Engineer: The target is a response regulator with CheY-like receiver, AAA-type ATPase and DNA-binding domains, from Cyanophyceae.

The target sequence used is: MSNQNLTIRRVLIADDDDDSRIMLSFLLEEEGWQVEEASNGKEALEKVIEEQPDLVILDNRMPELTGVEVYQQLKSQGIEMPIVLTTAHGYLEELALNFGIPYFVSKPYDIPKLLQTIESAYREYRH

The starting minibinder, 63 residues long, is: SEFEREVAELPEEDRAEYRLSSAELARQIGPDRVRRLRFAAREYEGGPRIMLRLLRKFAPVPV

Co-folded model of the target and the binder:
Amino acid sequence: MSNQNLTIRRVLIADDDDDSRIMLSFLLEEEGWQVEEASNGKEALEKVIEEQPDLVILDNRMPELTGVEVYQQLKSQGIEMPIVLTTAHGYLEELALNFGIPYFVSKPYDIPKLLQTIESAYREYRH
Amino acid sequence: SEFEREVAELPEEDRAEYRLSSAELARQIGPDRVRRLRFAAREYEGGPRIMLRLLRKFAPVPV
Repeated sequence: MSNQNLTIRRVLIADDDDDSRIMLSFLLEEEGWQVEEASNGKEALEKVIEEQPDLVILDNRMPELTGVEVYQQLKSQGIEMPIVLTTAHGYLEELALNFGIPYFVSKPYDIPKLLQTIESAYREYRH
Repeated sequence: SEFEREVAELPEEDRAEYRLSSAELARQIGPDRVRRLRFAAREYEGGPRIMLRLLRKFAPVPV
């Protein structure tokens, strides 16, 4: 894969487990993303507003605000951006449907599906 | 553990590289942190392969 454009794609990864966050950051950097990190839901919300990343990946289980709560607050503020929800939770699809979250991935990750979901979310908002 | 069984299923060359690079990374950042990274790799199908990719970047060893 070749990236020749001058625009750097920025992703915010929000996960309170440092090692999980490092692993996902490593994967996305290999895919050409510049990674920003947050360790809880409040920090994630603040960094979206301050740094304006191109995409946000939210683990649902975080202190302060859950990933769903961060999603809901961004939506309530009229912030339209690509957001991918991740969770080990067995009811991920029902949770996403109940809150209208269009992009979600369950753990353990199938890497091609994870990357496809991220790209789909990113491309939807580029139009 | 299931992760260690998956490592054993890697090709022999990859297994040797995994062990050597893990030891090198453990020397750099401590064995406890390497163990936690291996645990986090379980969040991925084929976690030993993503761990090996990480090891190749941060603690490469001669093959």

Where do they meet?

Analyst: Every structure and binding outcome here is a computational prediction, and none comes from an assay. The target offers a hydrophobic patch around M23, F26, L27 and I111, polar D19 and S20, and a loop from K107 to D110. The binder covers these with helices 3 and 4 and their connecting loop.

Engineer: How does L37N/E45R fare against the start?

Analyst: Binder L37 in helix 3 rests on target D19, while loop residue E45 lies along target P108, Y109 and D110, with a backbone hydrogen bond to Y109. Predicted binding is reduced. No reliable pose emerges to explain why, and the start remains the working design.

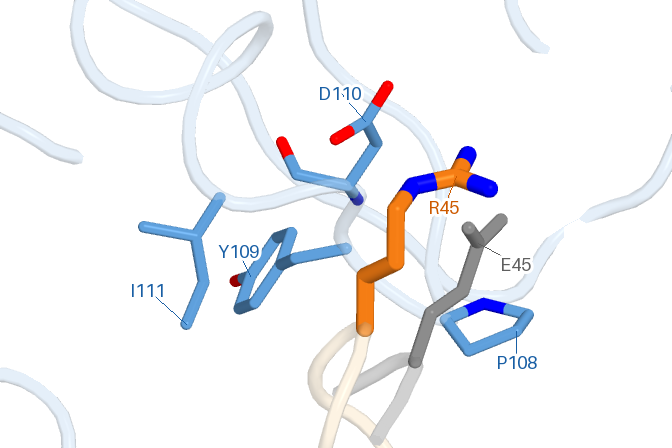
E45R is overlaid on the earlier pose near target P108, Y109 and D110, with the old side chain gray, the new orange and target residues blue. Dashes in these pictures mark polar contacts in a single prediction; a bond that most other predictions lack is treated as absent in the text.

Engineer: What about Y44F/L54F?

Analyst: Y44 in the binder's loop touches target M23, Y109 and I111 and hydrogen-bonds to the L24 backbone. Binder L54 in helix 4 meets target M23 and F26. The pair is predicted to strengthen binding greatly and becomes the working design. F44 gives up the hydrogen bond but adds packing against target L24 and L27, while F54 also reaches target I22. Fuller hydrophobic coverage probably helps, though the mutations' shares are unresolved.

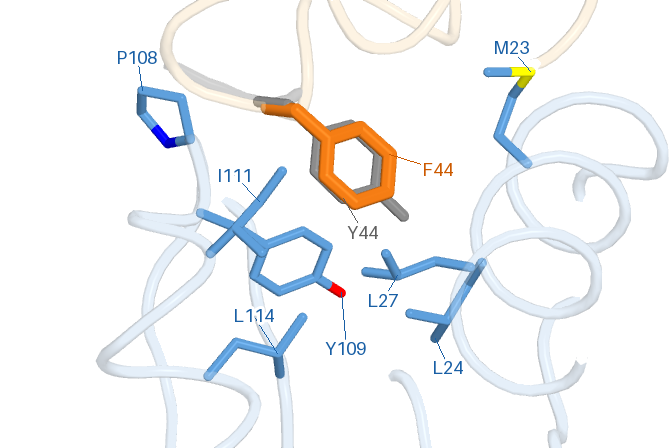
Y44F is shown among target M23, L24, L27, Y109 and I111.

Engineer: And E43F/E45K?

Analyst: Binder E43 in helix 3 forms a salt bridge with target K107 and a hydrogen bond with S20, while E45 lines the target loop. The modelled interface deteriorates sharply. Both replacements keep their backbone bonds to target Y109, but F43 cannot make glutamate's polar interactions. That is a plausible cost, although K45 may contribute.

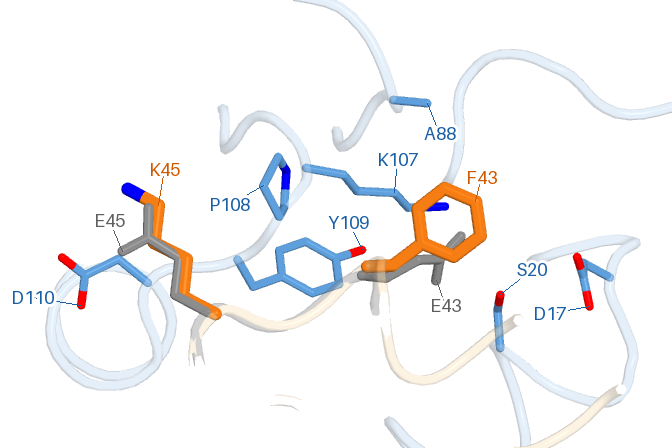
E43F/E45K is shown with target S20 and K107 through D110.

Engineer: What does R42K/E43M do?

Analyst: Binder R42 only grazes target P108, whereas E43 engages target S20, K107 and Y109. Predicted binding is greatly reduced. Neither new residue keeps a stable contact, and binder R33 stops packing against target D19. Losing the glutamate may again loosen helix 3's hold.

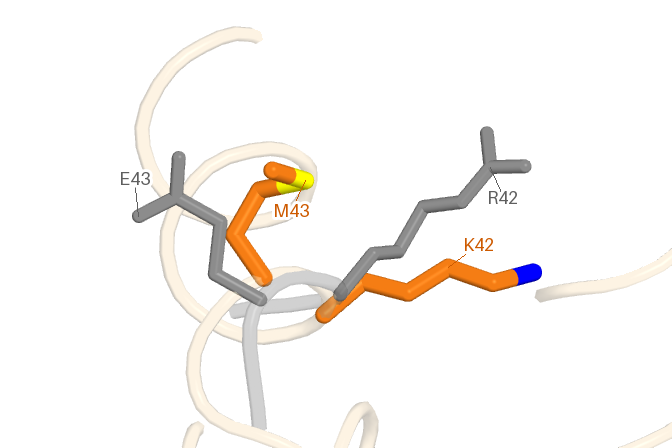
R42K/E43M is shown with the old binder overlaid on the new pose.

Engineer: How about A40D/I50L?

Analyst: Binder A40 in helix 3 sits against target D19, and I50 in helix 4 against target M23 and F26. This mutant is predicted to weaken binding severely. The pose changes, leaving D40 brushing target F26 and L50 brushing target D19. Repulsion between the aspartates could disfavor the original pose, but I50L may also matter.

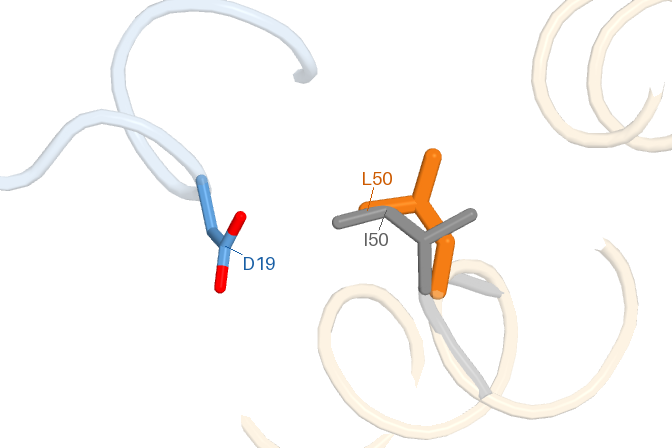
I50L is shown near target D19, with the old binder overlaid on the new pose.

Engineer: And A40Q alone?

Analyst: This replaces the same alanine facing target D19. Predicted binding falls steeply, with no dependable pose. Glutamine is neutral, so both mutants at this position fit the idea that there is little room beyond a methyl group.

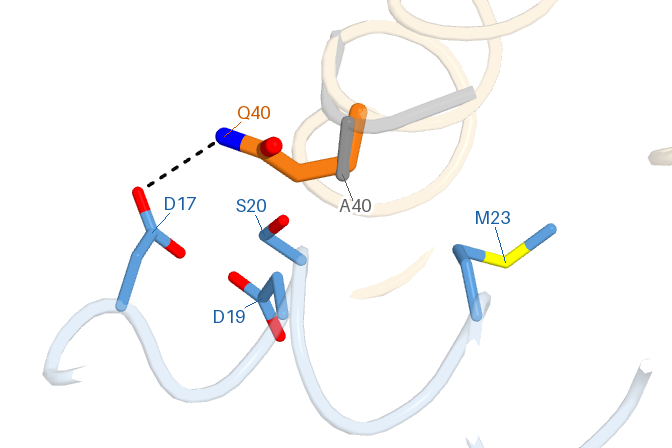
A40Q is shown with target D17, D19, S20 and M23.

Engineer: What happens with R33A/F58Y?

Analyst: Binder R33 in helix 3 makes a salt bridge to target D19, and F58 in helix 4 leans on target F26. Predicted binding is improved, and both mutations join the working design. A33 has no lasting contact, while Y58 still meets F26. The bridge appears dispensable, but the contacts do not explain the gain.

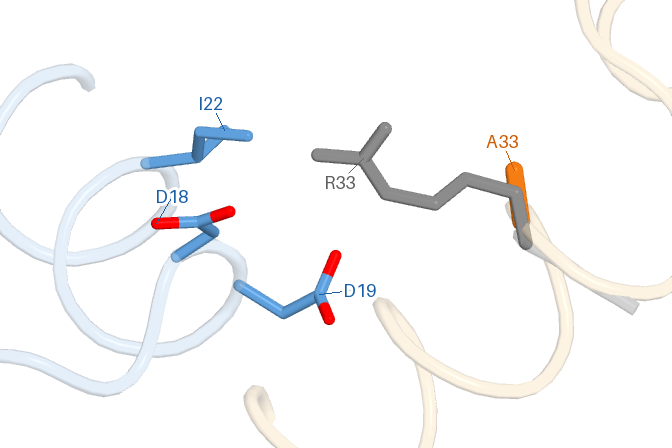
R33A is shown with target D18, D19 and I22.

Engineer: What does F54L show?

Analyst: Binder F54 spans target I22, M23 and F26. Restoring leucine is predicted to weaken binding. L54 retains M23 and F26 but misses I22. This isolates a benefit from phenylalanine, probably through the ring's reach and shape, so F54 stays.

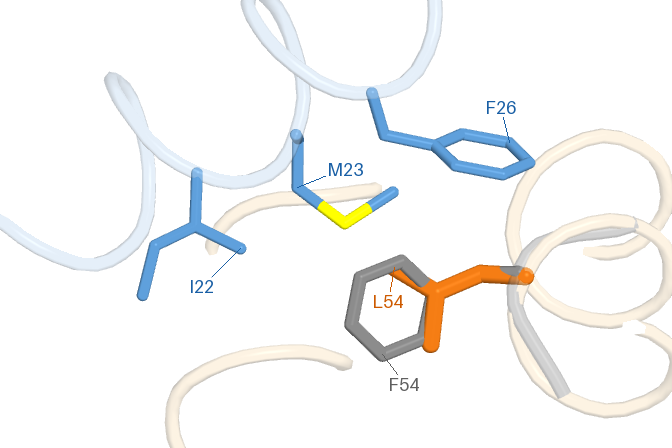
F54L is shown against target I22, M23 and F26.

Engineer: How does F44I/R53V compare?

Analyst: Binder F44 nestles among target M23, L24, Y109 and I111, and R53 in helix 4 lies against target F26. Predicted binding is much reduced, and no trustworthy pose results. Short, branched side chains may fail to reach those surfaces, though neither mutation can be blamed separately.

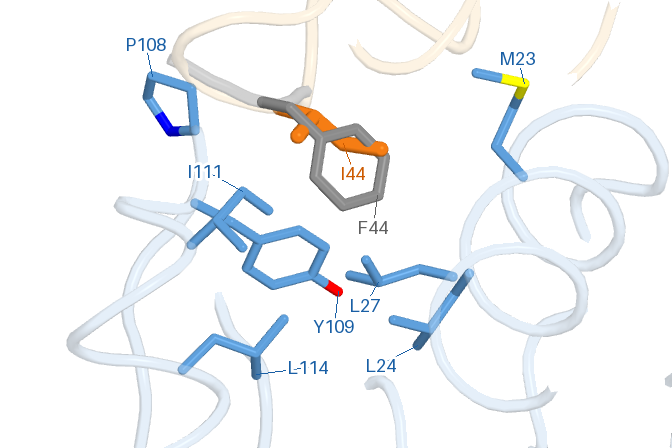
F44I is shown among target M23, L24, Y109 and I111.

Engineer: And R49E?

Analyst: Binder R49 in helix 4 has no persistent target contact. The modelled interface improves, so R49E enters the working design. E49 makes no regular contact either. Elsewhere, binder E43 sits near target D15, a like charge, and binder L37 loses touch with target M23. These shifts offer no clear explanation.

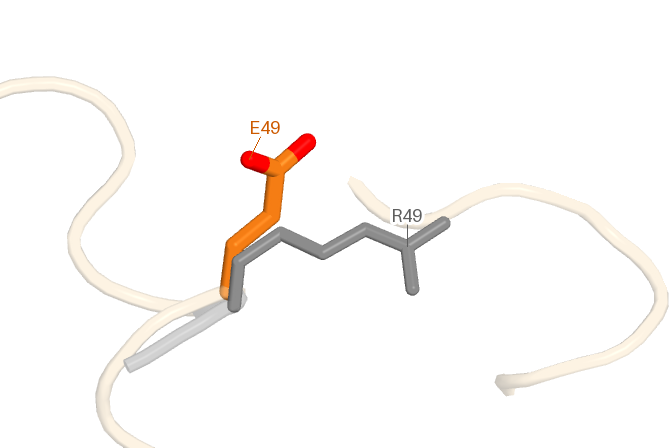
R49E is shown with no target residue close enough to draw.

Engineer: What about E45V/F54M?

Analyst: Binder E45 follows target P108 through D110, and F54 covers target I22, M23 and F26. The modelled interface deteriorates markedly. Both replacements keep those partners, and valine removes a like charge beside D110, so contacts alone do not account for it. Flexible methionine may fit less snugly than a ring, or valine may strain the binder's loop.

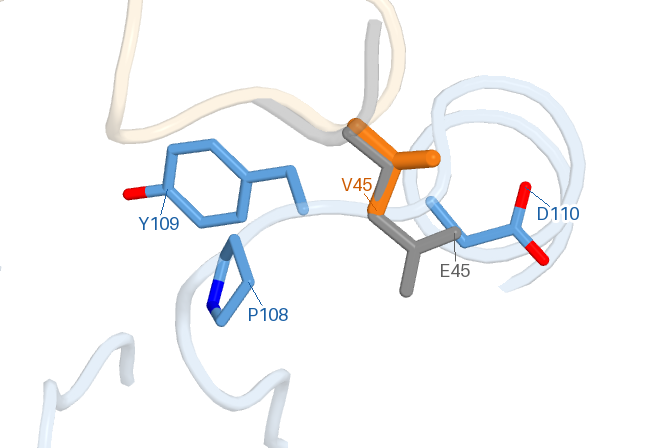
E45V is shown beside target P108, Y109 and D110.

Engineer: What comes of L37F/R53G?

Analyst: Binder L37 touches target D19 and I22, while R53 rests on target F26. Predicted binding is reduced. F37 adds target M23, but G53 scarcely reaches F26. Glycine removes packing and tends to destabilize helices, which could explain the loss, though the bulkier F37 may share responsibility.

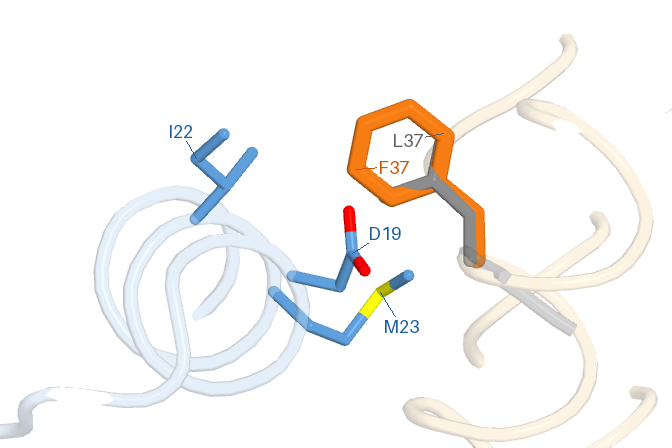
L37F is shown with target D19, I22 and M23.

Engineer: And E45M by itself?

Analyst: Binder E45 holds a backbone bond to target Y109, close to acidic D110. The mutation is predicted to weaken binding. M45 turns to target M23 and L27, binder F44 takes up a backbone bond to Y109, and E43 loses its hydrogen bond to target S20 and packing on K107. The hydrophobic patch seems to draw methionine in, shifting the binder's loop out of register.

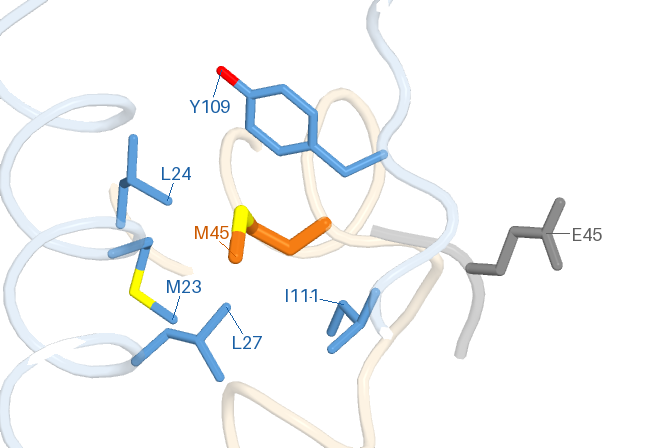
E45M is shown near target M23, L27 and Y109, with the old binder overlaid on the new pose.

Engineer: How does F54W fare?

Analyst: The binder's phenylalanine lies across target I22, M23 and F26. Predicted binding drops sharply. W54 keeps M23 and F26 but loses I22, as does binder L37, and binder K57 loses a salt bridge to target E29. The larger ring probably disturbs how the helices settle.

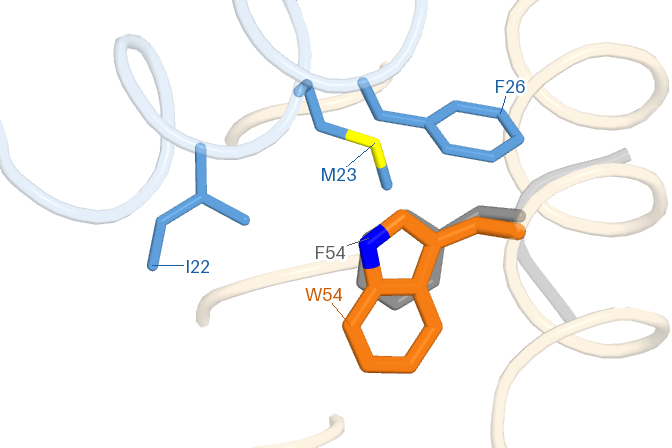
F54W is shown against target I22, M23 and F26.

Engineer: What about E43I/F44W?

Analyst: Binder E43 bonds with target S20 and K107, while F44 occupies the hydrophobic patch. The modelled interface deteriorates greatly. W44 adds target L27 and L114, but I43 loses the S20 hydrogen bond and K107 bridge. Binder I50 also leaves target F26, and the K57 bridge breaks. Extra packing apparently cannot offset these losses, and tryptophan may itself be disruptive.

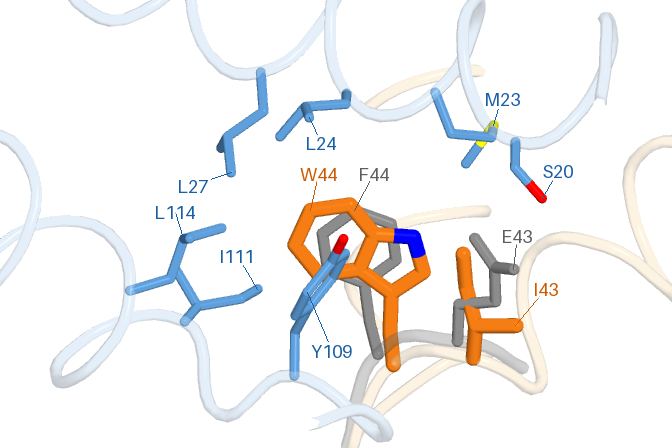
E43I/F44W is shown with target S20, M23, L27, Y109 and L114.

Engineer: And Y58V?

Analyst: In the working design, Y58 only skims target F26 and E29. Predicted binding is essentially unchanged. V58 makes no sustained contact, suggesting that this edge position contributes little. Y58 is retained.

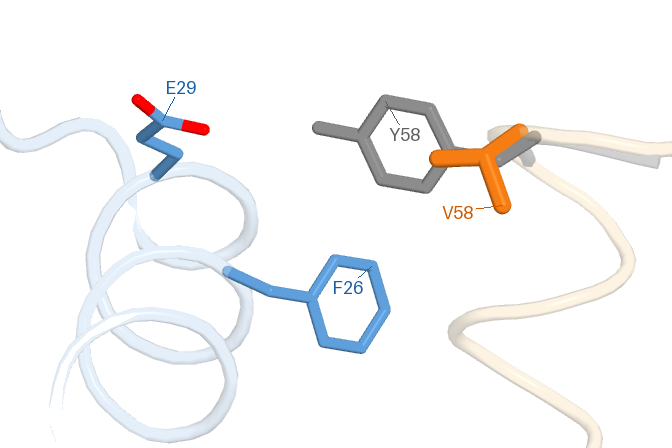
Y58V is shown near target F26 and E29.

Engineer: What does L37I/E45Q do?

Analyst: Binder L37 meets target D19 and I22, and E45 runs along the target loop. The pair is predicted to weaken binding substantially. I37 trades those partners for target M23, while Q45 keeps the loop contacts and adds a hydrogen bond to target P108's backbone. Altered helix 3 packing may be responsible, but losing the glutamate could matter too.

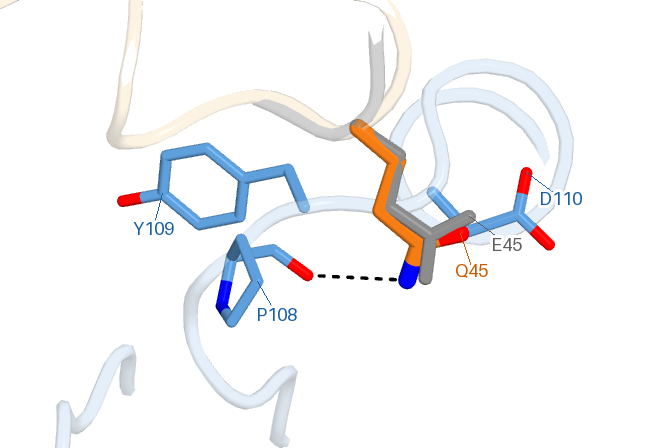
E45Q is shown beside target P108, Y109 and D110.

Engineer: Which design is best overall?

Analyst: The one carrying R33A/Y44F/R49E/L54F/F58Y, with a confidently modelled interface and predicted binding greatly improved over the start.

Its sequence is: SEFEREVAELPEEDRAEYRLSSAELARQIGPDAVRRLRFAAREFEGGPEIMLRFLRKYAPVPV

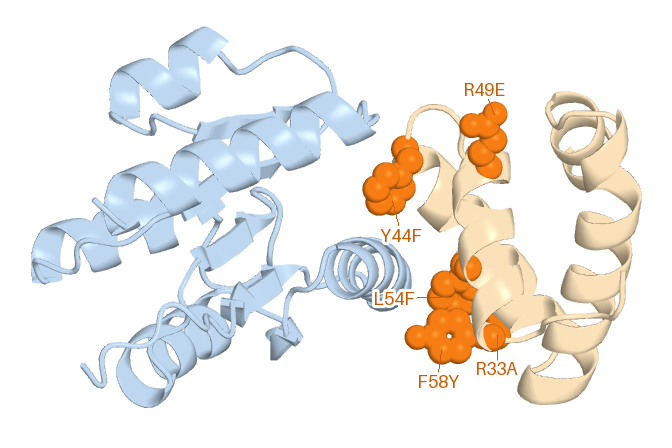
The final complex shows the target in pale blue, the binder in pale orange and side chains that differ from the start as orange spheres.

Engineer: So what does this target want from a binder?

Analyst: The predictions favor a hydrophobic center, with binder F44, I50 and F54 covering the patch around target M23 and F26. Phenylalanine suits position 54 better than leucine or tryptophan. Around target D19, they favor binder R36 for a salt bridge, L37 for packing and a small A40. Binder E43 supplies an acid for target S20 and K107, and both it and E45 pair their backbones with target Y109. Binder R53 and K57 lay long side chains against target F26, with K57 also bridging to target E29.

Binder positions 33 and 58 appear tolerant, and glutamate is preferred to arginine at 49 without evident contact. The predictions discourage enlarging A40, oversizing F54 and replacing E43 or E45, although most evidence for those glutamates comes from paired mutations.